# Nanobody mutations against a PadR family regulator

The target is a PadR family transcriptional regulator from unclassified Desulfurococcales.

Target sequence, possibly one domain of the protein: MPARNVLVRLERKLTVENLWLFIIASLLEGPTYAYDVRRRIRKYFGFSPSTITLYAVIYMLRREGLIRVASEQPKTYGVTEDGARALAEAVRYLEVSVDRIRGLMKRCSCTEGGGARPSS

Starting nanobody, numbered sequentially along the chain: QVQLVESGGGLVQAGGSLRLSCAASRRTDSIAFMAWFRQAPGKEREFVAKITWEDGSTTYGDSVKGRFTISRDKGKNTVYLQMDSLKPEDTAVYYCAALEFRRRGGFLGFRVYWGQGTQVTVSS

Modelled complex:
Amino acid sequence: MPARNVLVRLERKLTVENLWLFIIASLLEGPTYAYDVRRRIRKYFGFSPSTITLYAVIYMLRREGLIRVASEQPKTYGVTEDGARALAEAVRYLEVSVDRIRGLMKRCSCTEGGGARPSS
Amino acid sequence: QVQLVESGGGLVQAGGSLRLSCAASRRTDSIAFMAWFRQAPGKEREFVAKITWEDGSTTYGDSVKGRFTISRDKGKNTVYLQMDSLKPEDTAVYYCAALEFRRRGGFLGFRVYWGQGTQVTVSS
């Protein structure tokens, strides 16, 4: 598998397949309507979801109680306490994963110079 | 897998009407909403309308508000787009879309299905 393909897959997994992260993050500054959520995501994160994907994830987040309708005319969405908590936990999970990978990268650099090997 | 089949496109004079249909190949219990998009030559695909499957609530693109009406028949697994007061700028290929929620191992995901499209041409 070419290295380019795995990086494209990683980007897709972290953005479109986890769009909920970016929707909730974009709502932290206050409730807004769906087209403005798309604008905030582009502004803060440098990508723009398709209209159908945006509505899909908004529907899912409402159903899971992670966002709520804040007003009806115009229809706006706001983050719930559960949504904010879910975002915080997701951020923590990502930080831990990165730290663990980085740690192994340092060990690999440290051990290639012929260091002593642990006995089993 | 869901297959979507559009019909009802054609040639019509400005000021006229058309009704598009989009039938889903199987039961739509897991469908969250269905929608219409359109694409004119040289332009990006544009949102036209959506209808939430369960409660029937609708949303329209600004360029079609007041002229187009989306509706559904749950028994026929079909969504409709009634297009009135048609203008030459409504000329496009119209695509039906359906969003399906899927649970797998406790994970909630979704899948988008697209129809092949149907041509609508509005002559001045």
């Amino acid at each position: 598998m070419p290295a380019r393909n795995v990086l494209v897959r990683l980007e897709r997994k972290l953005t479109v397949e986890n769009l909920w992260l970016f929707i909730i993050a974009s709502l932290l500054e206050g409730p807004t309507y769906a087209y403005d959520v798309r604008r905030r995501i582009r502004k803060y994160f440098g990508f723009s979801p398709s209209t159908i994907t945006l509505y899909a994830v908004i529907y899912m987040l409402r159903r899971e109680g992670l966002i709520r309708v804040a007003s009806e005319q115009p229809k706006t969405y706001g983050v719930t306490e559960d949504g904010a908590r879910a975002l915080a936990e997701a951020v923590r999970y990502l930080e831990v994963s990165v730290d663990r990978i980085r740690g192994l990268m340092k060990r690999c650099s440290c051990t290639e110079g012929g260091g002593a090997r642990p006995s089993s | 897998q869901v297959q979507l089949v559009e019909s009802g496109g054609g040639l019509v004079q400005a000021g006229g009407s058309l009704r598009l249909s989009c039938a889903a190949s199987r039961r739509t219990d897991s469908i969250a909403f269905m929608a219409w998009f359109r694409q004119a030559p040289g332009k990006e695909r544009e949102f036209v309308a959506k209808i939430t499957w369960e409660d029937g609530s609708t949303t329209y693109g600004d360029s079609v508000k007041g002229r187009f009406t989306i509706s559904r028949d749950k028994g026929k697994n079909t969504v409709y787009l009634q297009m009135d007061s048609l203008k030459p700028e409504d000329t496009a290929v119209y695509y039906c879309a359906a969003l399906e929620f899927r649970r797998r191992g406790g994970f909630l995901g979704f899948r988008v299905y697209w129809g092949q499209g149907t041509q609508v041409t509005v002559s001045s």

All structures and binding outcomes here come from computation, and none has been measured.

## Glu54His

The first candidate changes Glu54, a residue in the binder's CDR2 loop with no steady target contact, to histidine. Computed binding goes down relative to the starting design, and no reliable pose emerges. The contacts do not explain this result.

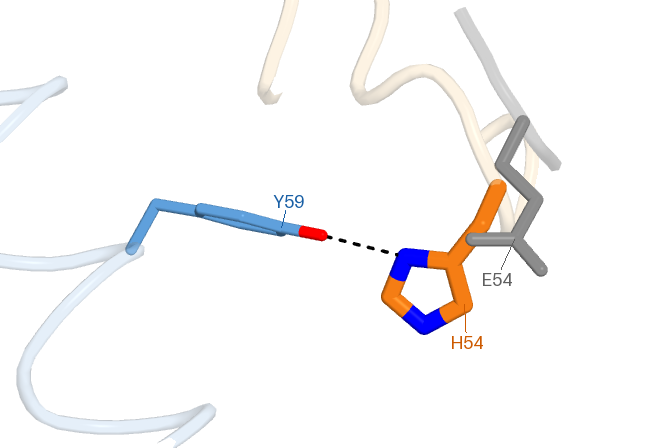
Glu54His near target Tyr59, with the old side chain in gray, the new one in orange and the target in blue. Throughout, dashed lines are the polar contacts of just the one model drawn; the text follows the consensus of the predictions, so the two can differ.

## Val112Leu

Val112, in the binder's CDR3, rests against target Ile52, and leucine lengthens it by one carbon. The calculation disfavors the mutation and gives no dependable placement for the nanobody. Both residues are hydrophobic, so the difficulty probably lies in size or shape.

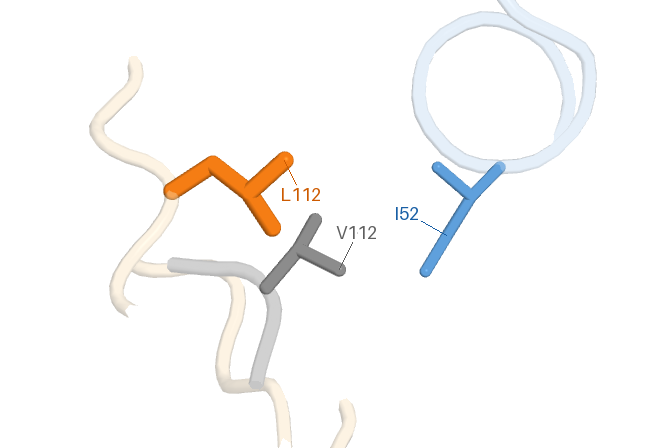
Val112Leu beside target Ile52.

## Leu108Val

This candidate shortens the binder's Leu108, a CDR3 residue that lies against target Met60 and Glu64. The mutation is predicted to weaken binding. The pose becomes uncertain, perhaps because valine cannot reach as far toward the target helix.

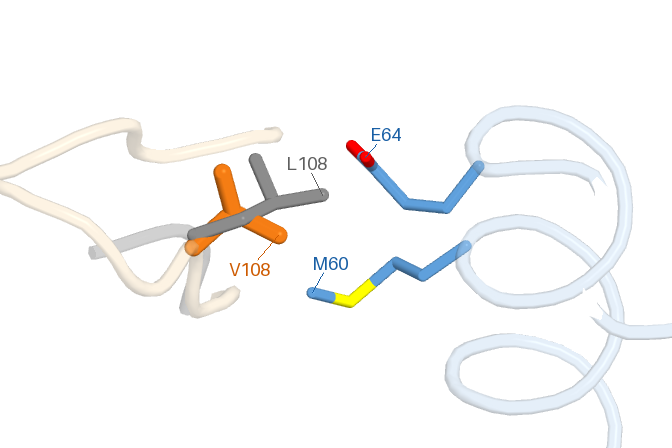
Leu108Val with target Met60 and Glu64.

## Thr52Lys

In CDR2, the binder's Thr52 contacts target Tyr59, and lysine puts a long, positively charged side chain in its place. Computed binding falls, leaving the docking unresolved. Repulsion is a plausible cause, since this part of the target also carries the positive Arg62 and Lys75.

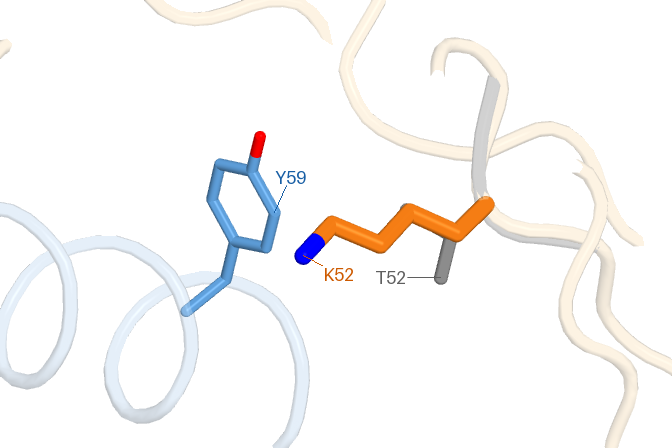
Thr52Lys laid onto the earlier design's pose, with target Tyr59.

## Ala32Gly

Ala32, in the binder's CDR1, sets its methyl group against target Tyr59, and glycine removes that group. Computed binding goes up sharply, making this candidate the best design so far.

Gly32 only grazes Tyr59, but the binder's Phe33 and Leu99 now meet that ring, and its Leu108 reaches target Arg63. Removing the methyl may let larger side chains settle around the tyrosine, or glycine's backbone freedom may help the loop adjust. Giving up one small contact can apparently make room for several others.

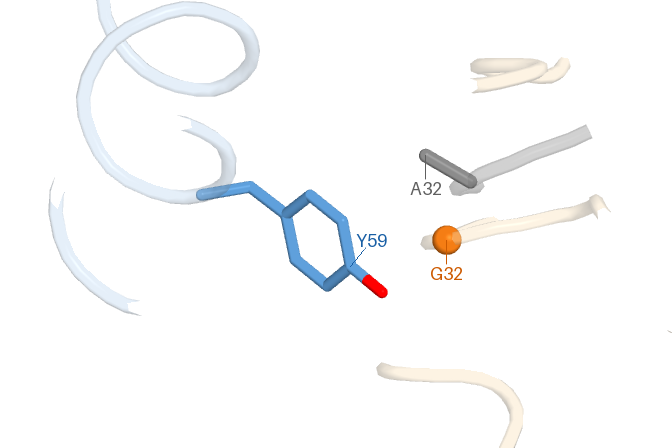
Ala32Gly beside target Tyr59.

## Phe101Trp

With Gly32 carried forward, the binder's Phe101 in CDR3 lies against target Tyr59 and Arg63. Tryptophan enlarges its ring system. Computed binding is essentially unchanged, and phenylalanine stays.

Trp101 keeps both contacts and adds target Met60, while the binder's Leu108 loses Arg63. The gain and the loss may simply cancel.

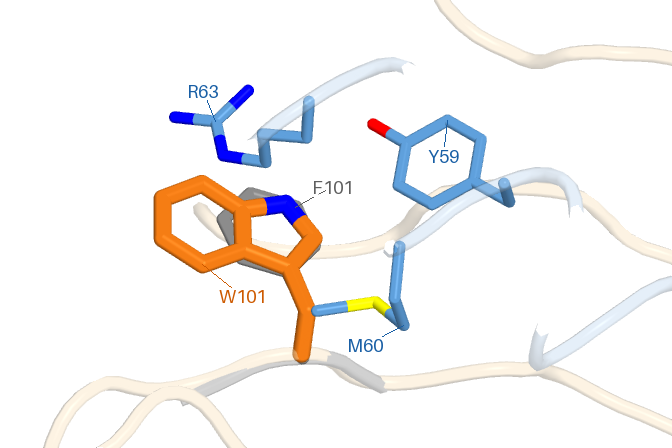
Phe101Trp with target Tyr59, Met60 and Arg63.

## Gly32Ser

Serine gives a small polar side chain to the binder's Gly32, which only brushes target Tyr59. The calculation strongly disfavors this candidate and finds no convincing pose. Like alanine, serine may crowd the tyrosine or restrict the loop.

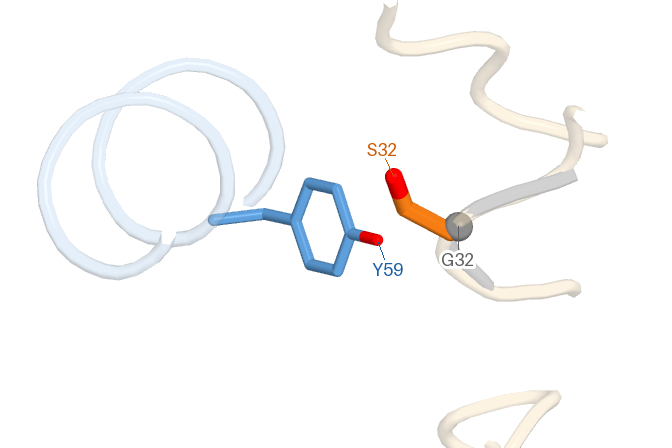
Gly32Ser laid onto the earlier design's pose, beside target Tyr59.

## Thr59Trp

The binder's Thr59, in CDR2, makes only glancing contact with target Tyr55. Replacing it with tryptophan is predicted to weaken binding greatly. The complex cannot be modelled with confidence, possibly because a light contact does not mean there is room for a large double ring.

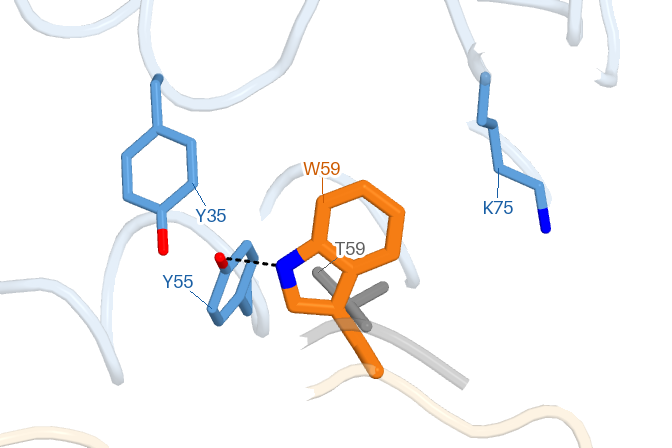
Thr59Trp with target Tyr35, Tyr55 and Lys75.

## Lys50Ile

Lys50, in the binder's CDR2, lies against target Tyr55, and isoleucine substitutes a shorter, branched, uncharged side chain. Computed binding drops steeply, with no settled pose. Lysine can lay its flexible chain along an aromatic ring and offer a positive charge to the ring's face, and isoleucine may be unable to match either feature.

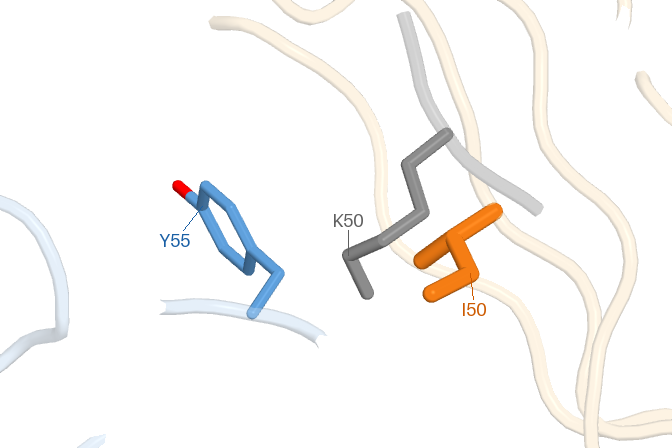
Lys50Ile beside target Tyr55.

## Val112Ala

Alanine trims two carbons from the binder's Val112, which still contacts target Ile52. This candidate is heavily disfavored by the calculation. Its placement is uncertain, and a likely reason is that a lone methyl leaves a gap beside the isoleucine.

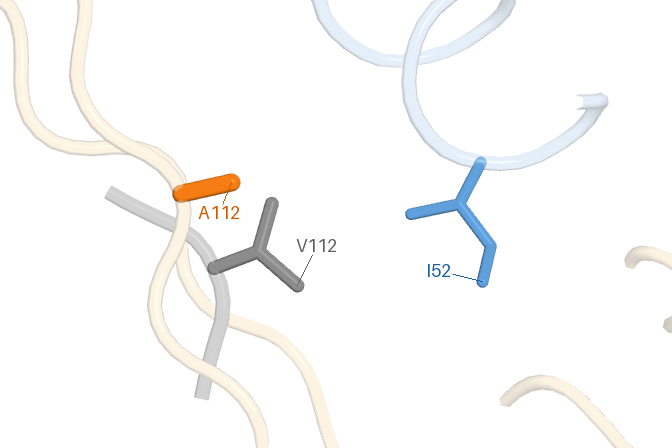
Val112Ala beside target Ile52.

## Val112Phe

Phenylalanine puts an aromatic ring in place of the same valine, opposite target Ile52. Computed binding goes down a long way, again without a trustworthy pose. Leucine, alanine and phenylalanine all fall short of valine, which suggests a site that needs a close fit as well as hydrophobicity.

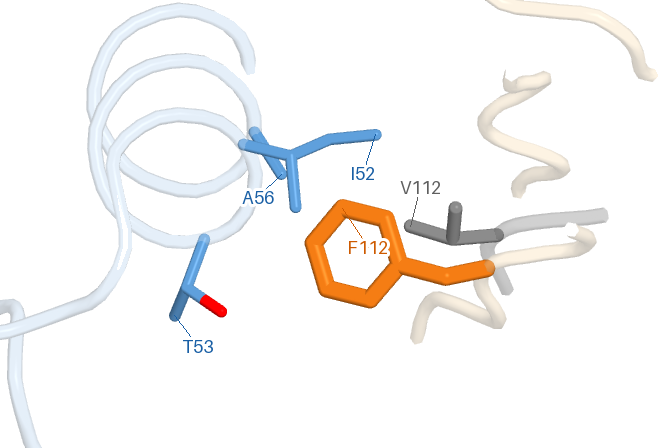
Val112Phe with target Ile52, Thr53 and Ala56.

## Phe33His

The binder's Phe33, in CDR1, spans target Ile52, Tyr55, Ala56 and Tyr59. Histidine keeps a ring but makes it smaller and more polar. A large loss of binding is predicted, and the pose is no longer well defined. Histidine's nitrogens would probably give up water on this largely hydrophobic surface without finding good hydrogen-bond partners.

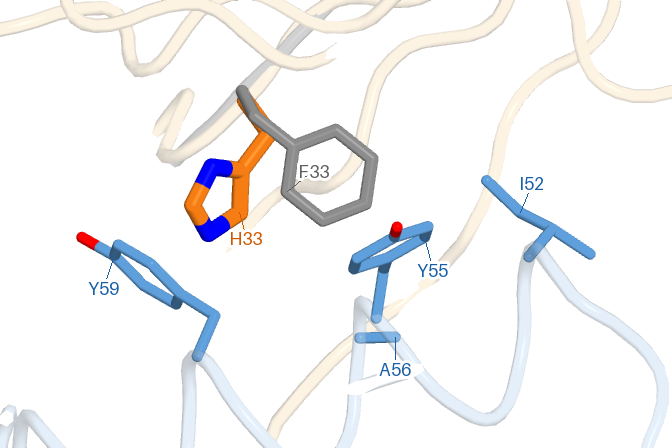
Phe33His laid onto the earlier design's pose, with target Ile52, Tyr55, Ala56 and Tyr59.

## Gly32Leu

This mutation places a bulky hydrophobic side chain at the binder's Gly32, at the edge of target Tyr59. The calculation disfavors it by a wide margin and yields no reliable complex. Glycine outperforms alanine, serine and leucine alike, so the position seems to need empty space or a flexible backbone.

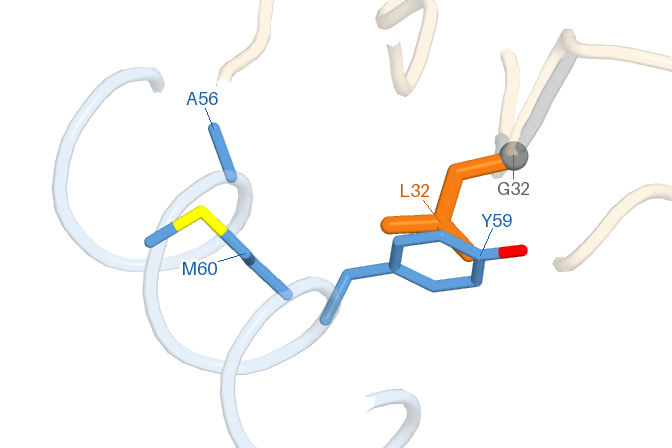
Gly32Leu laid onto the earlier design's pose, with target Ala56, Tyr59 and Met60.

## Thr52Asp

In the best design so far, the binder's Thr52 no longer holds a steady target contact. Aspartate introduces a negative charge there. The mutation is predicted to strengthen binding and is carried forward alongside Gly32.

Asp52 forms salt bridges with target Arg62, in a helix, and Lys75, in a loop. Charge complementarity would explain both this gain and the earlier loss with lysine, although lysine was tried before Gly32 was in place.

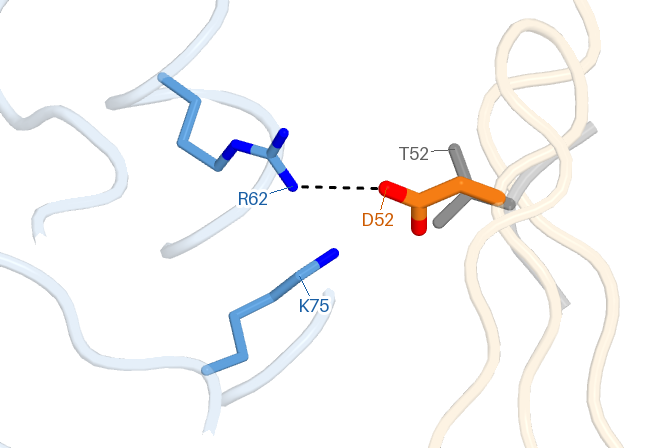
Thr52Asp with target Arg62 and Lys75.

## Lys50Ser

Serine replaces the binder's Lys50, the neighbor of target Tyr55, with a short polar side chain. Computed binding is much lower than for the best design so far, and the docking is uncertain. Neither serine nor isoleucine stands in for lysine, pointing to its reach, its charge or both.

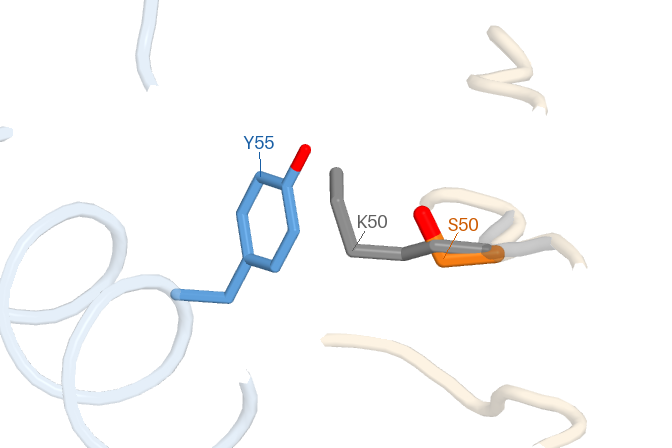
Lys50Ser laid onto the earlier design's pose, beside target Tyr55.

## Gly109Lys

Gly109, in the binder's CDR3, has no steady contact with the target, and lysine adds a long, charged side chain. The calculation favors this candidate, so the mutation is kept.

Lys109 makes no steady target contact either, but its neighbors rearrange. The binder's Phe110 gains target Tyr59 and Arg63, while its Leu108 loses Met60 and Glu64 and its Arg103 loses a salt bridge to Glu64. Replacing glycine may bias the loop toward a different shape, though the contacts alone do not explain why this exchange is favorable.

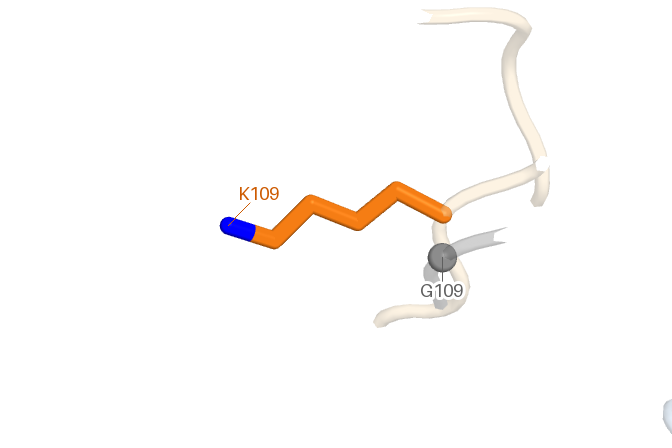
Gly109Lys, with no target residue close enough to be drawn.

## The resulting design

The best design overall combines Ala32Gly, Thr52Asp and Gly109Lys. Its computed binding is far stronger than that of the starting nanobody, and its interface is predicted with moderate confidence.

Final sequence: QVQLVESGGGLVQAGGSLRLSCAASRRTDSIGFMAWFRQAPGKEREFVAKIDWEDGSTTYGDSVKGRFTISRDKGKNTVYLQMDSLKPEDTAVYYCAALEFRRRGGFLKFRVYWGQGTQVTVSS

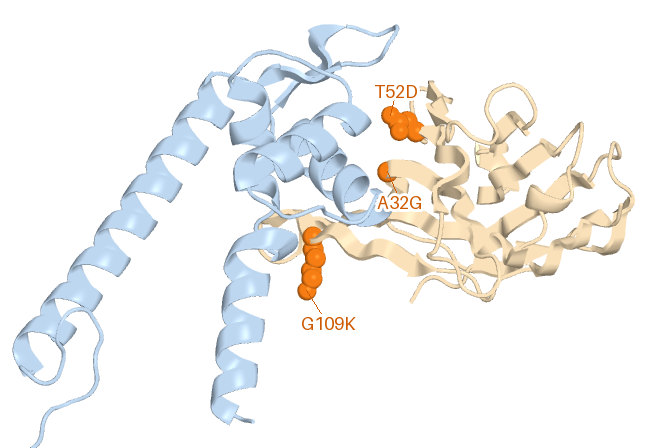
The final complex, with the target in pale blue, the binder in pale orange and the side chains that differ from the start as orange spheres.

## What this target wants from a binder

The predictions favor hydrophobic coverage of the target's helical surface from Thr51 to Arg63. The binder's Phe33 covers Ile52, Tyr55, Ala56 and Tyr59, while its Leu99, Phe101, Leu108 and Phe110 together cover the stretch from Ala56 to Arg63. Its Val112 meets Ile52, and its framework residues Phe37, Phe47 and Trp114 add contacts around Thr51, Ile52 and Tyr55, although those three were never varied.

Beside this surface, target Arg62 and Lys75 favor acidic partners. The binder's Asp52 pairs with both, and Lys75 also makes a salt bridge with the binder's Asp55 and a hydrogen bond with its Ser57.

Elsewhere in the binder, the calculation prefers glycine at 32, lysine at 50 against target Tyr55, valine at 112 and, apparently for indirect reasons, lysine over glycine at 109. Position 101 accepts either phenylalanine or tryptophan. The changes it argues against are adding a side chain at 32, putting a polar ring at 33 or a positive charge at 52, shortening Lys50 or Leu108, resizing Val112, and introducing histidine at 54 or tryptophan at 59.